The starting design is a 67-residue helical minibinder that lies along the helices of its target, the flagella synthesis protein FlgN from Oceanospirillales. All structures and binding outcomes described here are computed, and none has been measured.

Target sequence: MTQLPPLEHINALTTQGIAFLDTLNSLLDQEYEALQQRNIEQLQELVEQKTEALQQLEENNQVRNQLFISAGITPDKAGLQAFQAELDEADAKTFSTLWNQLEKVLLQVNDKNKRNELIITRNSRNLEQLLSILRGQNQKNTLYDQSGEKGNYSAQNSLGKA

Starting binder sequence: SLREFAESLGFSMSLEDLIEKYKRILEEGDKDVTEEQEEEFEKVAEEFADVLEKLFDENYYRIFKLN

Backbone model:
Amino acid sequence: MTQLPPLEHINALTTQGIAFLDTLNSLLDQEYEALQQRNIEQLQELVEQKTEALQQLEENNQVRNQLFISAGITPDKAGLQAFQAELDEADAKTFSTLWNQLEKVLLQVNDKNKRNELIITRNSRNLEQLLSILRGQNQKNTLYDQSGEKGNYSAQNSLGKA
Amino acid sequence: SLREFAESLGFSMSLEDLIEKYKRILEEGDKDVTEEQEEEFEKVAEEFADVLEKLFDENYYRIFKLN
Repeated sequence: MTQLPPLEHINALTTQGIAFLDTLNSLLDQEYEALQQRNIEQLQELVEQKTEALQQLEENNQVRNQLFISAGITPDKAGLQAFQAELDEADAKTFSTLWNQLEKVLLQVNDKNKRNELIITRNSRNLEQLLSILRGQNQKNTLYDQSGEKGNYSAQNSLGKA
Repeated sequence: SLREFAESLGFSMSLEDLIEKYKRILEEGDKDVTEEQEEEFEKVAEEFADVLEKLFDENYYRIFKLN
């Protein structure tokens, strides 16, 4: 008996992954617009929505990879090619159609994420400089309160004292 | 908020331009900026920095690892 992963389950997980990636694509477009429109409140909502979508994608990917591993298939390009070669023509076409769609949507996500990353990184650097200036002008408050850390921005370093 | 202040100065200015403008004002020591305005700028700048870090950091890496 050939030990293959359950194809119907693989295809269902792939379809589900496509849907989660489509959601993430939409969130990345909304993120781009919120960055352009200076909408901090929408960006805060998008953090939570992206985190949820990413968690769902990671769980989907983990379950799918485990199905391949349990069948003795390494979930990389060579393993997927070997898996496709074991399928009859109709099943191989169904799987490859879904997998190609998954890869296409993932490429769109990667492109949009890189676009947004450039804006985010540039703005983060500018905000670090602004915060350093502001904290330098409040130098007496910083020196007399509790912290000597100046000009060191991080997402974890709020207005609170270090 | 920084967004509210940007709107009072004109809607055509991007957030990046606004941040750069305030950096110049603060670096040049403009005496028209009150301590309360500086605290408001700092609060909004920290909120934006916090959200940008969350949007970028683990989410970018996690997206890359999906494939």

The binder's long third helix supplies most of the interface. Its Phe48, Val51, Leu52 and Leu55 cover a hydrophobic surface formed by target Ile40, Leu43, Val47, Ile120 and Leu127, while its Glu42 and Glu46 form salt bridges with target Arg135. The second helix rests on target Leu130, Ile133 and Leu134, and the loop before it hydrogen-bonds to target Arg38. Each mutant of the binder is compared with the baseline, the best design up to that point.

## Lysine at position 50

Lysine in place of Asp50 is predicted to cause a large loss in affinity. Asp50, in the third helix, has no stable contact with the target, yet the mutant cannot be placed with confidence. The charge reversal may disturb the binder's electrostatics, but the contacts do not explain the result. Asp50 stays.

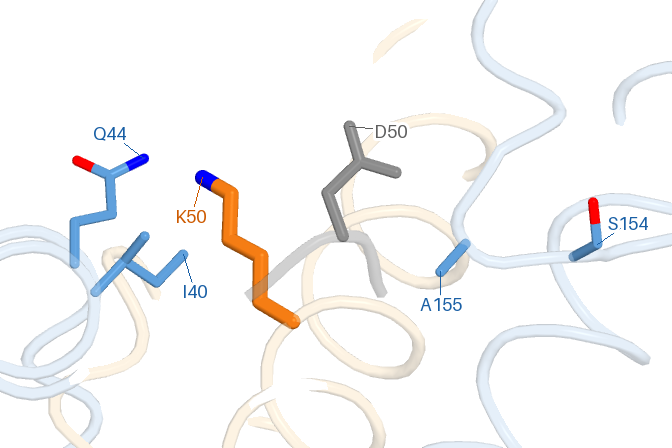
Lysine (orange) in place of Asp50 (gray), with the mutant laid onto the earlier pose and target Ile40, Gln44, Ser154 and Ala155 in blue. Here and below, any dashes link polar atoms that lie close in one sampled model; the text follows the consensus of the predictions, so the two can differ.

## Phenylalanine at position 22

With phenylalanine in place of Tyr22, the modelled grip on the target tightens. The tyrosine, in the second helix, only grazes target Leu130, whereas phenylalanine packs against both Leu130 and Leu134. Removing the hydroxyl plausibly lets the ring settle between these leucines without burying a polar group. Elsewhere, binder Asn59 gains contacts with target Lys50 and Thr51, and binder Leu26 leaves target Ile133. This mutant becomes the baseline.

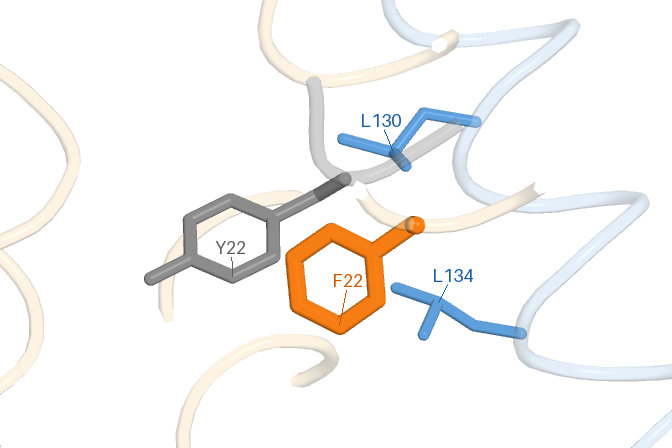
Phenylalanine in place of Tyr22, with target Leu130 and Leu134.

## Leucine at position 46

Against the baseline, leucine in place of Glu46 is expected to lose heavily on binding. This third-helix glutamate rests on target Leu131 and pairs with target Arg135; the mutant has no reliable pose. Leucine could supply the packing but not the charge, which suggests that the salt bridge matters. Glu46 is retained.

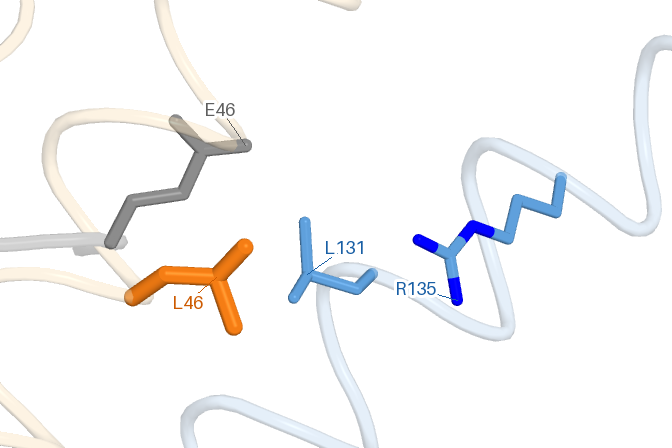
Leucine in place of Glu46, with target Leu131 and Arg135.

## Positions 18, 41 and 63

The combination of glycine in place of Leu18, methionine in place of Phe41 and histidine in place of Ile63 appears detrimental to predicted binding. Gly18 loses a faint contact with target Arg38, and Met41 keeps target Leu134 but gives up Leu130. His63 holds none of the isoleucine's contacts with target Leu24, Leu54 and Asn113, and the whole pose shifts. Glycine may also destabilize the second helix, but no single mutation can be blamed. None is kept.

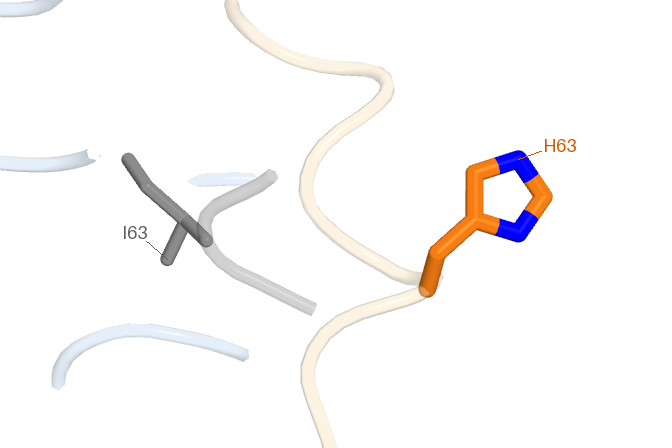
Histidine in place of Ile63, with the old binder laid onto the new pose and no target residue near enough to draw.

## Leucine at position 10

For computed binding to the target, leucine in place of Gly10 is strongly beneficial. The glycine, in the first helix, makes no lasting contact. Leucine packs against Arg38 in a target loop and forms a backbone hydrogen bond to it. Binder Leu18 and Phe56 also gain packing on target Leu130 and Ile120, respectively, although binder Asn59 loses its bond to target Thr51. Leucine probably both steadies the helix and covers the aliphatic part of the arginine. Leu10 joins Phe22 in the baseline.

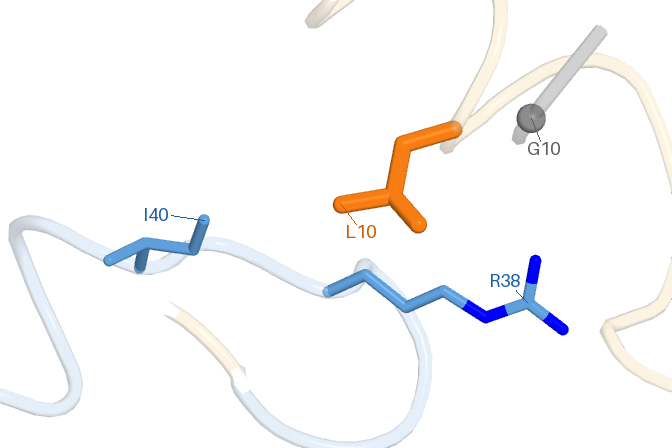
Leucine in place of Gly10, with target Arg38 and Ile40.

## Positions 18, 35 and 60

For tyrosine in place of Leu18, phenylalanine in place of Glu35 and alanine in place of Tyr60, the prediction is much weaker binding than the baseline. Tyr18 scarcely reaches target Leu130, against which the leucine packed. Phe35 makes fuller contact with target Asn141, and Ala60 trades packing on target Glu117 for a backbone hydrogen bond to Asn113. Binder Leu10 also stops packing against target Arg38. The scattered losses may outweigh the gains, though their shares cannot be separated, and the baseline stands.

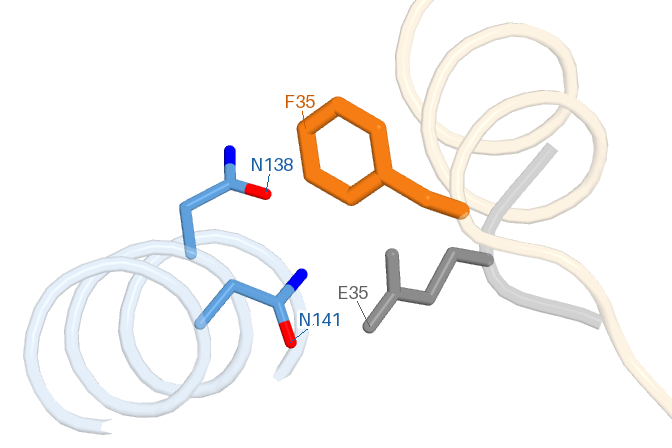
Phenylalanine in place of Glu35, with target Asn138 and Asn141.

## Aspartate at position 42

Aspartate in place of Glu42 probably makes no real difference to predicted affinity. The shorter side chain keeps the salt bridge with target Arg135, while losing packing on Leu134 and a hydrogen bond to Asn138. Reach therefore seems unimportant here when the charge is preserved. The baseline keeps Glu42.

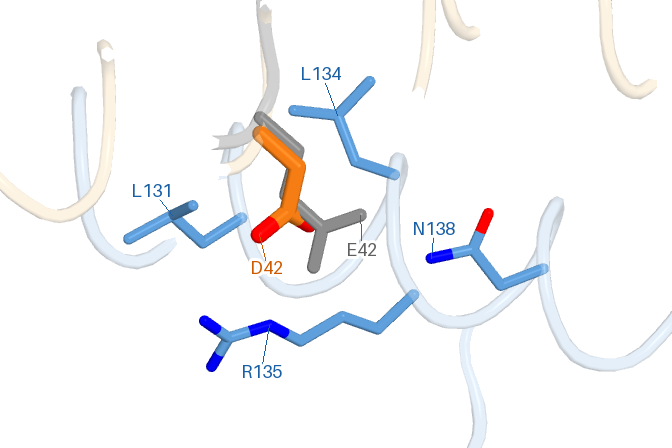
Aspartate in place of Glu42, with target Leu131, Leu134, Arg135 and Asn138.

## Isoleucine at position 47

With isoleucine in place of Glu47, the modelled grip neither tightens nor loosens. The glutamate, in the third helix, brushes target Ile40, and isoleucine makes similarly marginal contact with Ile40 and Gln44. The position seems too peripheral to reward hydrophobicity, and the mutation is set aside.

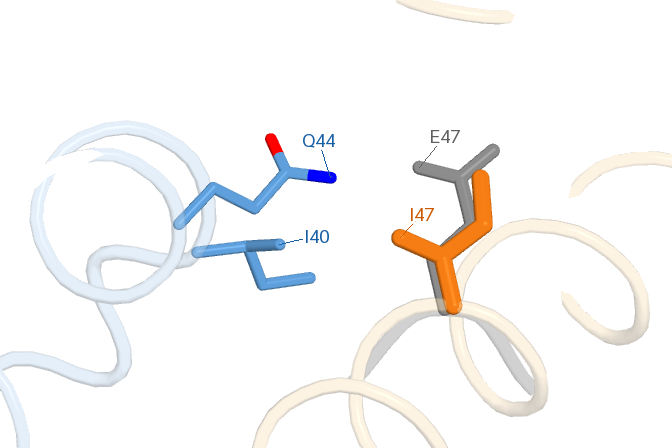
Isoleucine in place of Glu47, with target Ile40 and Gln44.

## Serine at position 31

Against the baseline, serine in place of Lys31 likely ties on computed binding. Neither residue engages the target consistently from this loop between the second and third helices, which probably explains the indifference. Lys31 remains.

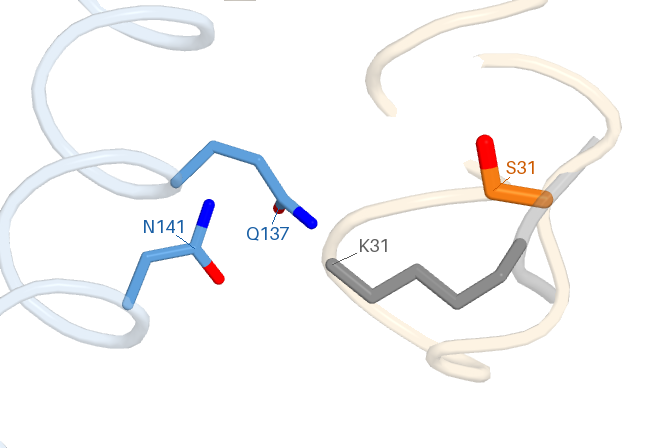
Serine in place of Lys31, with target Gln137 and Asn141.

## Phenylalanine at position 63

Phenylalanine in place of Ile63 appears inconsequential for predicted binding. Near the end of the third helix, isoleucine lies against target Leu24, Leu54 and Asn113, whereas the larger ring finds no stable partner. These contacts may contribute less than their appearance suggests, which cautions against blaming His63 alone for the earlier triple mutant. Ile63 is kept.

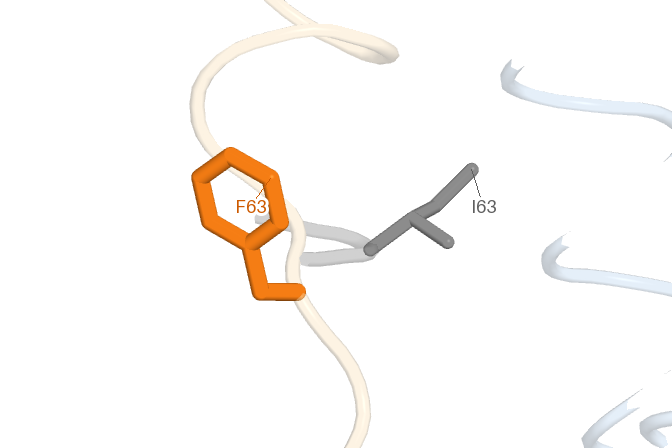
Phenylalanine in place of Ile63, with the old binder laid onto the new pose and no target residue close enough to show.

## Lysine at position 47

For modelled binding to the target, lysine in place of Glu47 is of no consequence. Lysine turns a glancing contact with target Ile40 into packing, presumably through its methylene chain. Charge reversal is thus tolerated here, only a helical turn from Asp50. The baseline is unchanged.

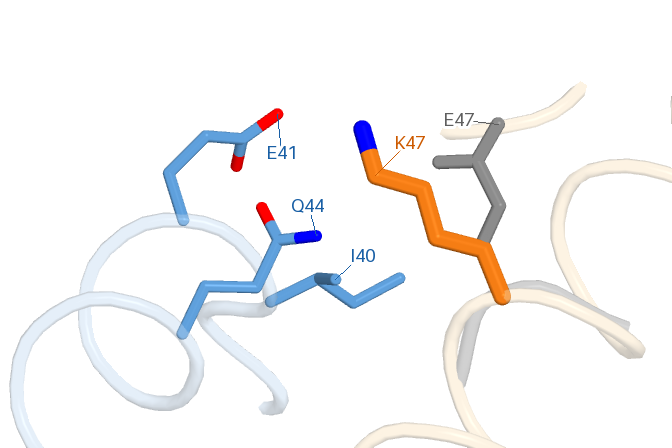
Lysine in place of Glu47, with target Ile40, Glu41 and Gln44.

## Positions 10, 18 and 63

For alanine in place of Leu10, proline in place of Leu18 and valine in place of Ile63, predicted binding is greatly weakened relative to the baseline. The original residues contact target Arg38, Leu130 and the patch around Leu54, respectively, and no dependable pose emerges without them. Proline probably disrupts the second helix, and the other mutations remove nonpolar surface, but these effects are not isolated. The mutant is discarded.

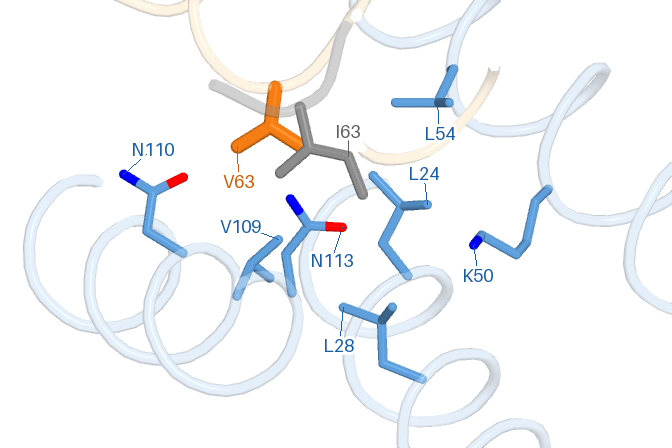
Valine in place of Ile63, with target Leu24, Leu28, Lys50, Leu54, Val109, Asn110 and Asn113.

## Tryptophan at position 47

Tryptophan in place of Glu47 probably leaves the computed affinity where it is. Where glutamate skims target Ile40, the indole packs against Ile40 and Glu41 and hydrogen-bonds to Gln44. Acidic, basic, aliphatic and aromatic residues all fare alike here, suggesting that added contact at this rim is worth little. Glu47 stays.

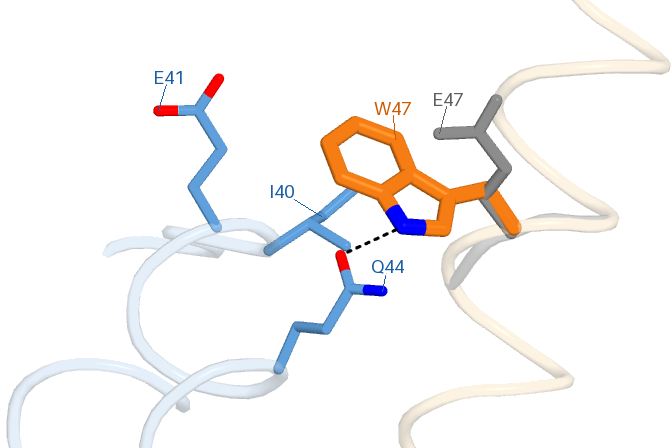
Tryptophan in place of Glu47, with target Ile40, Glu41 and Gln44.

## Lysine at position 56

With lysine in place of Phe56, the predicted grip is about as firm as before. The phenylalanine, in the third helix, lies on target Glu117 and Ile120. Lysine retains the Ile120 contact but forms no salt bridge with Glu117. An aromatic ring seems unnecessary here, although the baseline retains it.

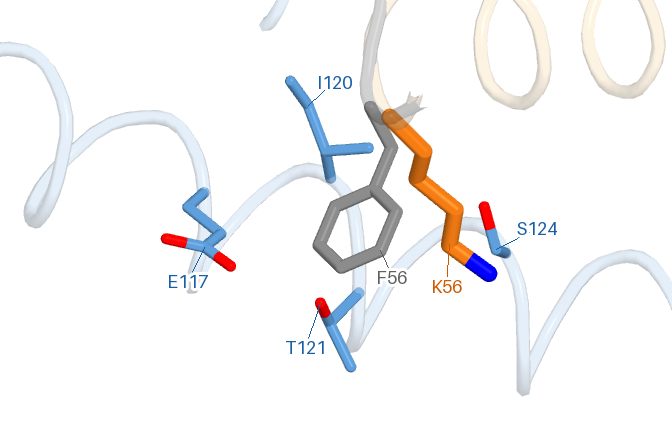
Lysine in place of Phe56, with target Glu117, Ile120, Thr121 and Ser124.

## Serine at position 60

Against the baseline, serine in place of Tyr60 is expected to tie on binding. At this third-helix position, packing on target Glu117 gives way to a hydrogen bond with it. Binder Glu58 gains a salt bridge with target Lys50, while binder Ile63 withdraws from target Leu24 and Leu54. The changes may offset one another, and the serine is not adopted.

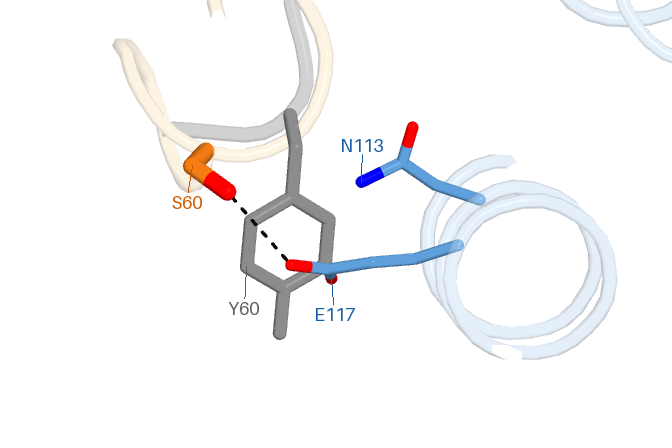
Serine in place of Tyr60, with target Asn113 and Glu117.

## Positions 10, 53 and 60

Together, isoleucine in place of Leu10, lysine in place of Glu53 and asparagine in place of Tyr60 appear neutral for modelled binding. Ile10 preserves both the packing and the backbone hydrogen bond with target Arg38. Lys53 reaches target Leu159 from a previously unengaged position, while Asn60 leaves target Glu117 and only grazes Asn113. Binder Phe11 gains contacts with the target loop, but binder Arg62 loses its salt bridge with target Glu58. Gains and losses may cancel, and the baseline stands.

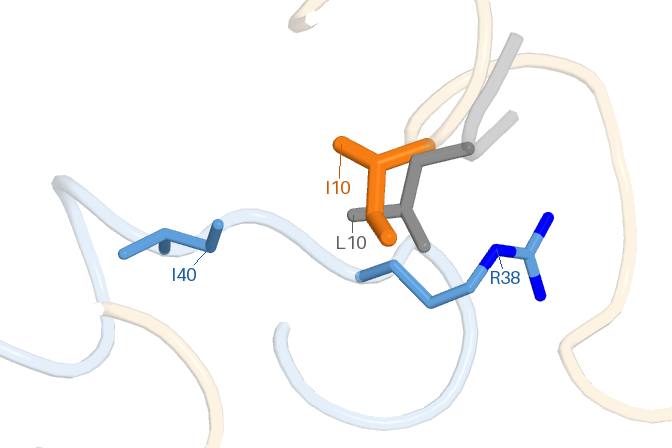
Isoleucine in place of Leu10, with target Arg38 and Ile40.

## Positions 26, 56 and 64

For predicted binding, the combination of lysine in place of Leu26, valine in place of Phe56 and glycine in place of Phe64 is beneficial. Leu26, in the second helix, contacts target Gln137 and Lys140; lysine instead lies along target Ile133 and Leu134 and hydrogen-bonds to the Leu134 backbone. Val56 loses target Glu117 and keeps only slight contact with Ile120. Gly64 brushes target Asn113, where phenylalanine had no steady partner. Lysine's nonpolar stem and polar tip plausibly suit the end of this target helix, but its contribution is not isolated. All three mutations are carried forward.

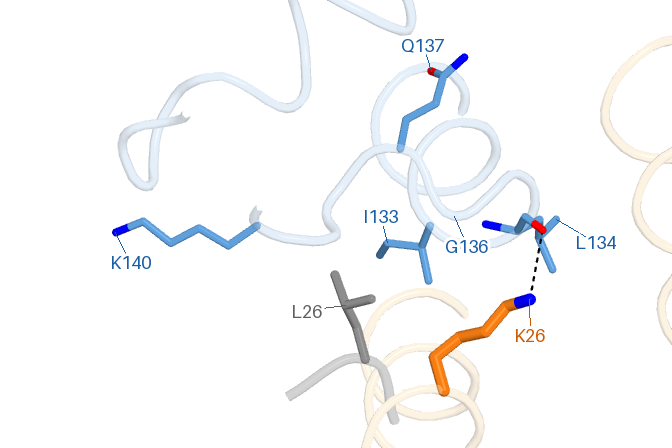
Lysine in place of Leu26, with target Ile133, Leu134, Gly136, Gln137 and Lys140.

## What the predictions favor

The best design carries Leu10, Phe22, Lys26, Val56 and Gly64. Its interface is confidently modelled, and it is predicted to bind far better than the starting design.

Its sequence is: SLREFAESLLFSMSLEDLIEKFKRIKEEGDKDVTEEQEEEFEKVAEEFADVLEKLVDENYYRIGKLN

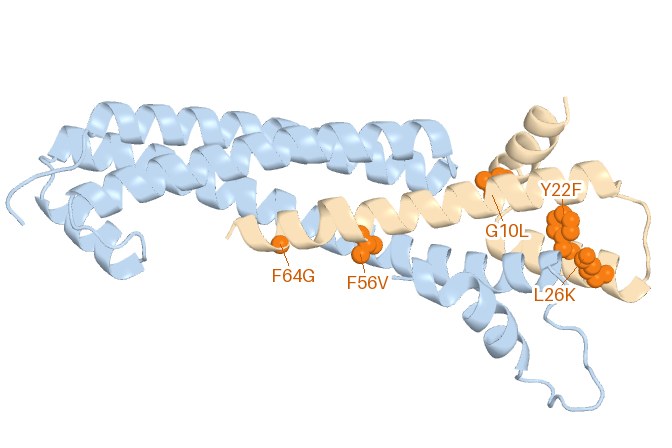
The final complex, with the target in pale blue, the binder in pale orange and side chains that differ from the start as orange spheres.

The predictions favor a binder that covers FlgN's hydrophobic helical surface and engages the arginines beside it. The clearest evidence is for leucine at binder position 10, against target Arg38, and phenylalanine at position 22, against target Leu130 and Leu134. Isoleucine at position 10 seems acceptable and lysine at position 26 promising, though each is seen only alongside other mutations. Binder Phe48, Val51, Leu52 and Leu55 form the nonpolar centre of the modelled interface, but are not tested by mutation.

The predictions also favor acidic residues facing target Arg135: glutamate at binder position 46, and either glutamate or aspartate at 42. Positions 31, 47, 56, 60 and 63 tolerate the single mutations tried, without benefit. They disfavor leucine at 46, lysine at 50, and every combination that replaces Leu18 with glycine, tyrosine or proline, so an aliphatic, helix-forming residue is the prudent choice there.